The surface this minibinder covers is largely helical, mixing aromatic and aliphatic side chains with charged ones and taking in a short loop. It belongs to a Streptococcus protein annotated as cingulin.

Target sequence: MEIQKKIDRLDDDHIAFRKKVSEYEWDYQDMRREAKNVSEQMSEWILSFCRNSPDTVPSYELRQIEENREIFERKIQRYEERLNKTYHEENRIYNKKLEELEKEKKNS

Starting binder: DAFDELRALLREFIRLNGKIVINAIAERFERRGDDGDDDEDEEVLEKELKEEEKEEDNEDRDRDRE

Modelled complex:
């Protein structure tokens, strides 16, 4: 009996963990989208200002903005990698604990 | 904590890109060679970018607290 309660709690905790991982994944995608939007908006501001200035193409500044977006993207990717490692580690721990509890249940 | 760290990184990203915009505008004013208060225009734009950065900060902080 107490073993089944432990299994139920383990399952509940695992479900809560998976929901939290999904929330982090959504947050990362939202921030990726915001960085893209900021880059596009600021690039458009430079181009609008330079529109009546045919002698100067803001290629360097546009490249700098894109490089900054790429740097931010790499930081997001590091957080996604950490989340993925945590996800796989917790799955291994969950499966191991579940197997041990079901074994104890069978032996009782 | 991870969300707070990424929010700080996003703020820094906005700040860096704002400086690029300001510098690009200032360089073009100098290159055109027209006299006047080009520095005033640059200063006004810089203030607008800083105000946008602060507004996003406050709104994101409020959403985080729910």

All structures and binding outcomes here are computed, with no affinity measurement behind them. Each design modifies the incumbent, the best binder so far, and is discarded unless it improves on it. The starting binder has no reliably modelled position on the target.

## Design 1

The variant with L6→Y and R28→M shows roughly unchanged predicted binding. Both positions lie in the binder's first helix, but neither sequence docks convincingly, so the effects of the added ring and lost charge cannot be read.

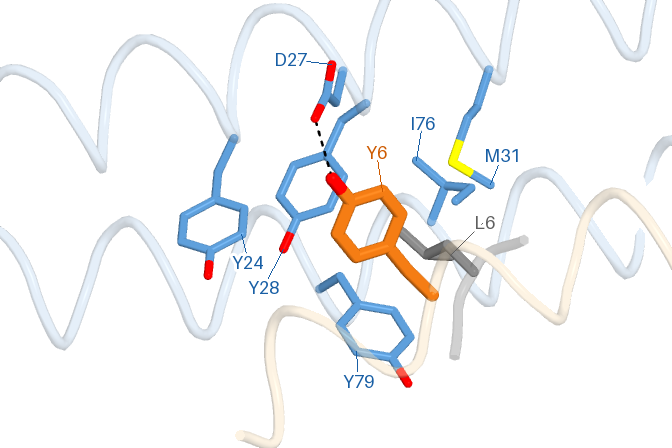
L6→Y near target Y28, M31 and Y79, with the old side chain gray, the new one orange and target residues blue. Dashes in these pictures mark polar contacts in a single prediction; the discussion ignores those that don't recur across predictions.

## Design 2

Relative to the incumbent, G18→F, I20→S and R32→H make a poorer predicted binder. The placement of this altered first helix remains uncertain, leaving no contacts to explain the decline.

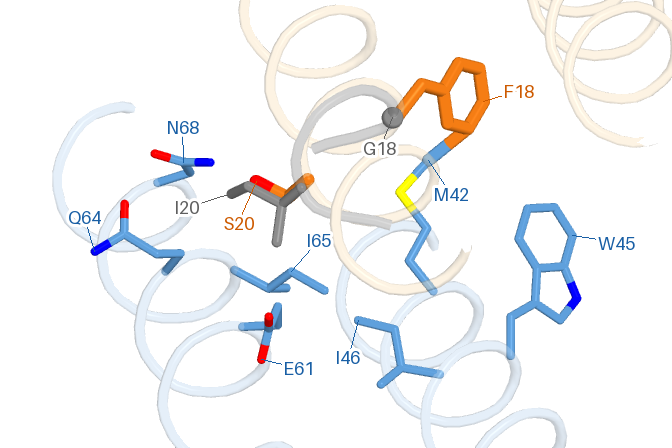
I20→S and G18→F with target M42, W45, E61 and I65.

## Design 3

Carrying N17→T and E48→V, the binder forms a stronger predicted interaction and becomes the incumbent. A credible complex appears: T17, in the first helix, packs against target M42 and I65, while V48, in the second, grazes target M42 and W45. Adding a methyl group and removing a charge plausibly suit this nonpolar patch, though their contributions cannot be separated.

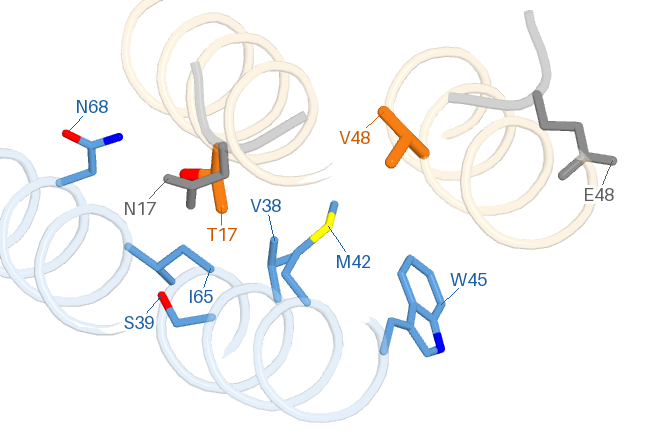
N17→T and E48→V with target M42, W45 and I65.

## Design 4

Consider E5→R, F13→K and R28→K, which greatly worsen predicted binding. No dependable pose survives. In the incumbent, E5 hydrogen-bonds to target Y79, F13 lies against target A35, V38, N68, R69 and F72, and R28 pairs with target E61. Putting a charge in place of the ring is a likely liability, but any of the substitutions may contribute.

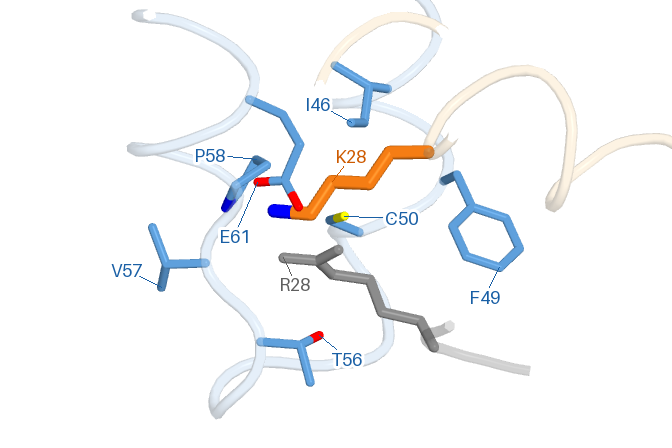
R28→K, laid onto the earlier design's pose, with target F49, T56 and E61.

## Design 5

For A24→I with E27→L, the prediction is, in short, much worse. The model can no longer place the binder. Its A24 had fitted against target I46 and E61, where isoleucine may be too bulky. Removing the like charge between binder E27 and target E61 does not rescue the pair.

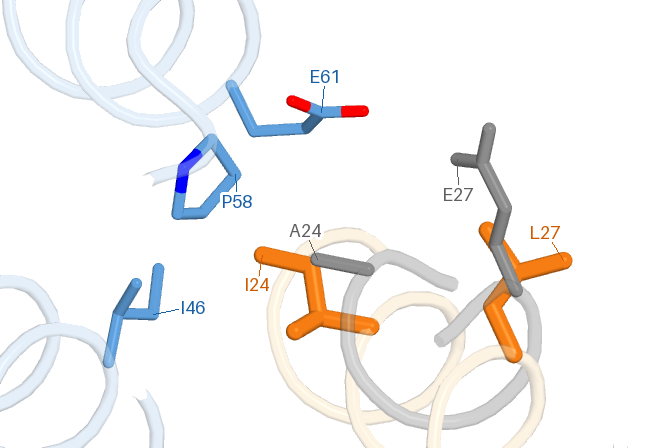
A24→I and E27→L with target I46, P58 and E61.

## Design 6

The R28→L variant shows reduced predicted binding, and its pose becomes uncertain. The arginine packs on target F49 and C50, hydrogen-bonds to T56 and forms a salt bridge with E61. Leucine offers only packing, which suggests that the polar tip matters.

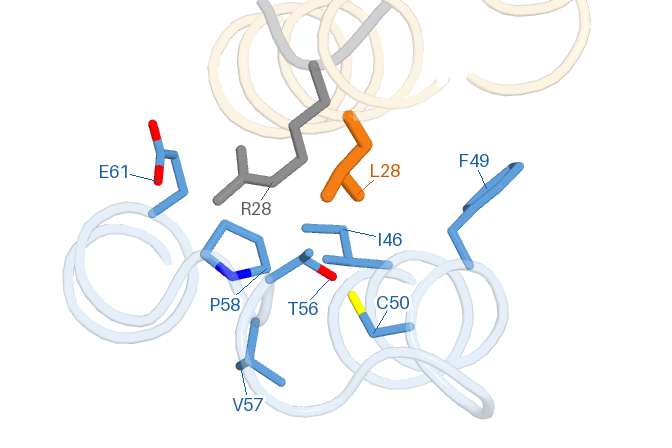
R28→L with target F49, C50, T56 and E61.

## Design 7

Against the incumbent, L9→Q, L10→V and V21→M give a far poorer predicted binder, with no settled pose. Binder L9 and L10 had both touched target F72, and V21 had met target M42. Making one leucine polar and shortening the other may uncover the aromatic ring, although the longer methionine could also interfere.

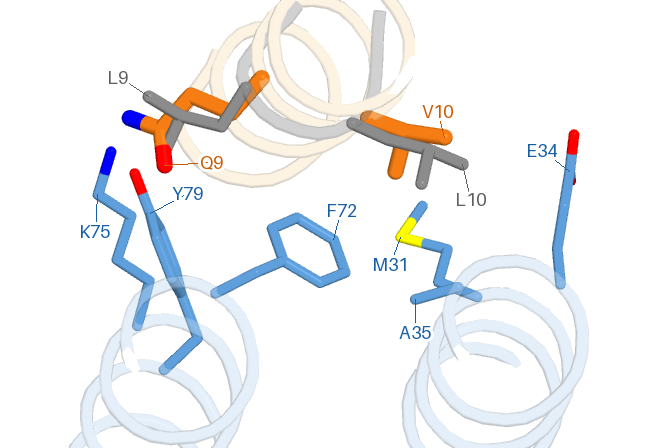
L10→V and L9→Q with target M31, F72 and K75.

## Design 8

With L10→I and I20→V, the modelled interaction is weaker. I10 keeps target E34 and F72 but loses M31 and A35; V20 keeps target E61 and Q64 but loses I65. Binder T17 gains a hydrogen bond to target N68, apparently too little to offset the thinner packing.

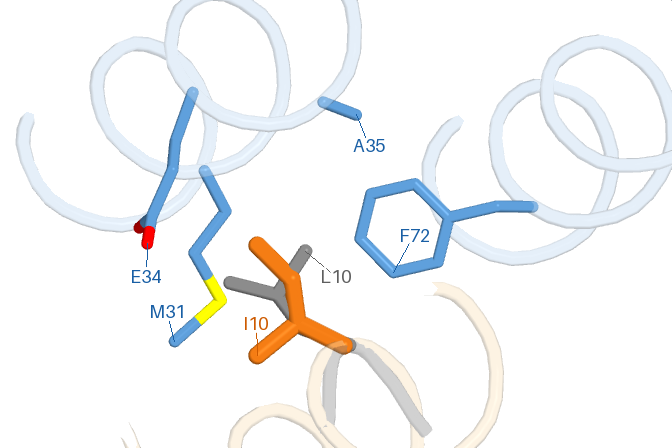
L10→I with target M31, E34, A35 and F72.

## Design 9

Take R32→T, which is predicted to worsen binding. The arginine hydrogen-bonds to S53 in the target's loop, probably beyond threonine's reach, and without it the docking becomes unreliable.

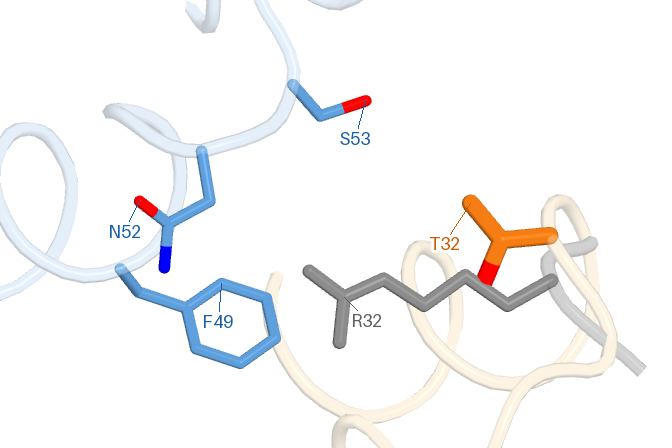
R32→T with target F49, N52 and S53.

## Design 10

In a word, the predicted effect of F13→Y is worse. Only a hydroxyl is added, yet the pose loses definition. The site formed by target A35, V38, N68, R69 and F72 may lack room or a hydrogen-bonding partner for it.

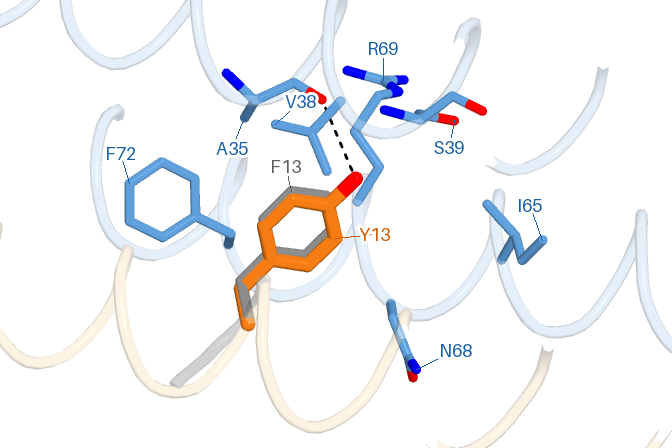
F13→Y with target A35, V38, N68, R69 and F72.

## Design 11

The L10→F variant shows improved predicted binding and becomes the incumbent. Phenylalanine meets the same target residues as leucine, M31, E34, A35 and F72, and presumably fills the space between them more completely. Elsewhere, binder D1 and T17 gain hydrogen bonds to target Y24 and N68, while binder R32 loses its bond to target S53.

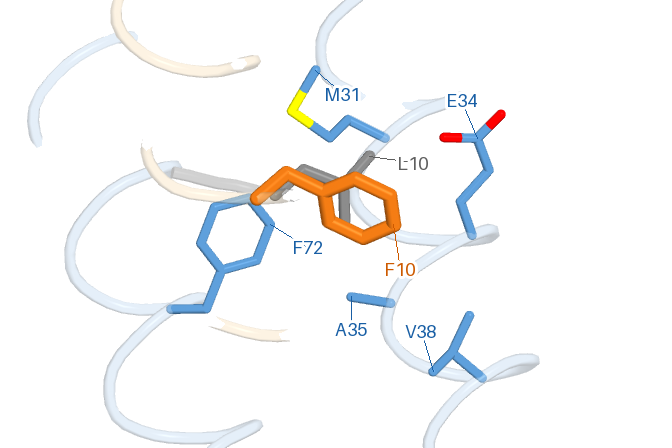
L10→F with target M31, E34, A35 and F72.

## Design 12

Relative to the incumbent, L6→A, D41→L and E51→R make a better predicted binder, and all are kept. In the second helix, R51 packs on target V38 and M42, where glutamate made only glancing contact, perhaps thanks to its longer chain. L41 merely brushes target F49, which aspartate had packed against.

A6 retains target Y28 and M31 but gives up F72, K75, I76 and Y79, a loss that does not itself explain the gain. Binder L9 now reaches target Y79, and binder R32 recovers target S53, while the new D1 and T17 hydrogen bonds disappear. No single substitution can take the credit.

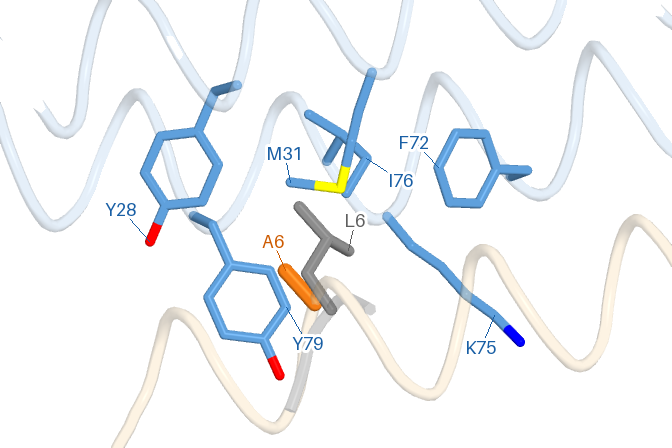
L6→A with target Y28, M31, F72 and Y79.

## Design 13

Carrying E27→K and R28→L, the binder forms a weaker predicted interaction. K27 turns a repulsion from target E61 into a salt bridge, but L28 surrenders the arginine's own bridge and packs on target F49, C50, T56 and P58. Binder E40 also loses target N52. Moving the positive charge one position along seems not to replace R28.

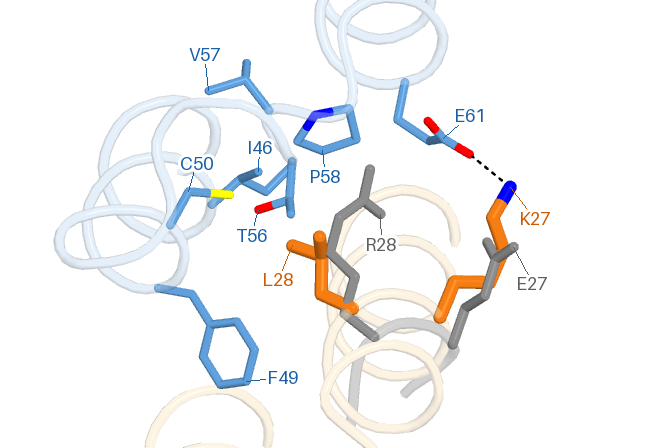
R28→L and E27→K with target F49, C50, P58 and E61.

## Design 14

Consider F13→V, which sharply worsens predicted binding and leaves the pose unresolved. Valine is nonpolar but probably too short to span target A35, V38 and F72. Together with the tyrosine result, this suggests that the site selects for both size and a nonpolar ring edge.

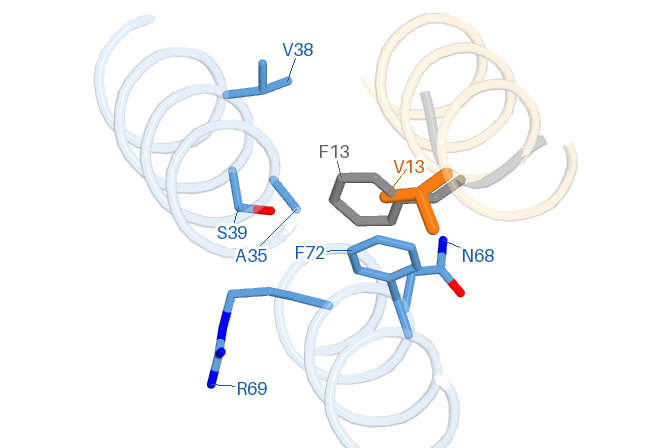
F13→V with target A35, V38 and F72.

## Design 15

Summed up in a word, F3→M, E5→D and V21→A are predicted to be worse. M3 adds target Y28 to its neighbours, and A21 still touches target M42 and I46, though with less bulk. The shorter D5 loses the hydrogen bond to target Y79, and binder R32 loses its bonds to target F49 and S53. These losses may outweigh a new salt bridge between binder R7 and target D27.

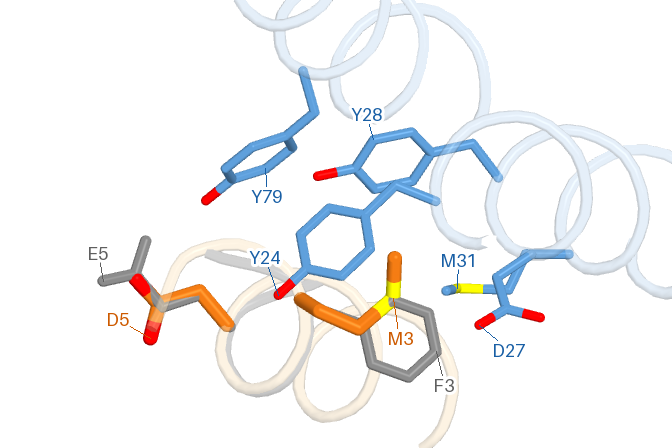
F3→M and E5→D with target Y24, Y28, M31 and Y79.

## Design 16

The variant with R7→I, R28→L and R32→T shows reduced predicted binding. I7 and L28 still pack on the target, but T32 makes no lasting contact. The arginines' salt bridges to target E34, E61 and D55, respectively, all vanish, and nonpolar contact appears to be an inadequate replacement.

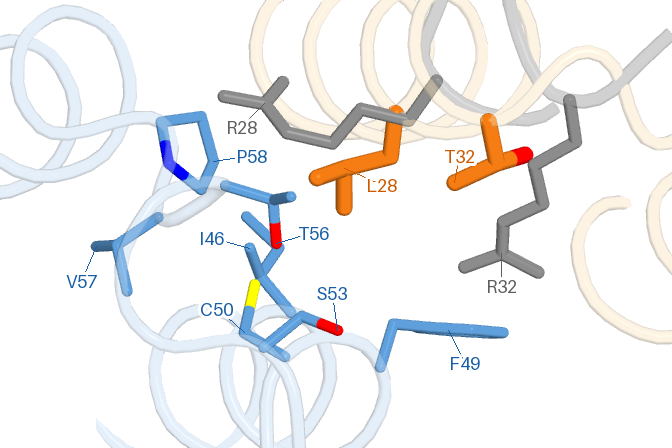
R28→L and R32→T with target F49, C50, S53 and P58.

## What the target asks of a binder

Design 12 is the best overall, with a confidently modelled interface and far better predicted binding than the start. It carries L6→A, L10→F, N17→T, D41→L, E48→V and E51→R.

Final binder: DAFDEARALFREFIRLTGKIVINAIAERFERRGDDGDDDELEEVLEKVLKREEKEEDNEDRDRDRE

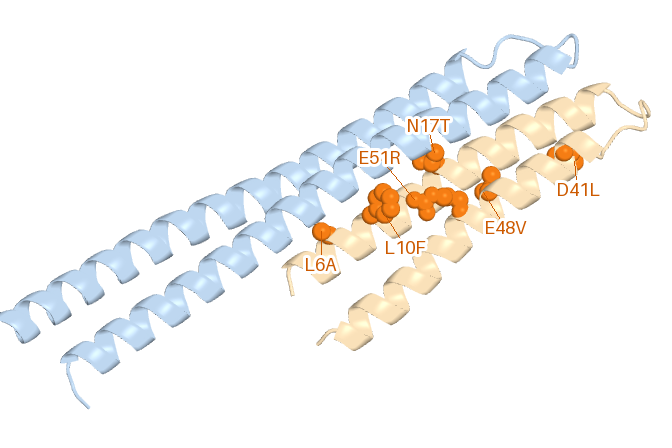
The final complex, with the target pale blue, the binder pale orange and side chains that differ from the start as orange spheres.

The predictions favor a first helix that lays phenylalanines at positions 10 and 13 against target A35 and F72, and presents arginines at 28 and 32 to target E61 and the loop around S53 and D55. Single substitutions support each of these choices.

Less certainly, because they were changed only in groups, the predictions favor binder E5 and L9 near target Y79, small residues at 6 and 24, and T17, I20 and V21 along target M42, I46 and I65. The second helix adds V48 against target W45 and R51 against target V38 and M42.

The changes to avoid, on this computed evidence, are shrinking the ring at 13 or making it polar, β-branching at 10, and trading the arginines at 28 and 32 for shorter, uncharged side chains.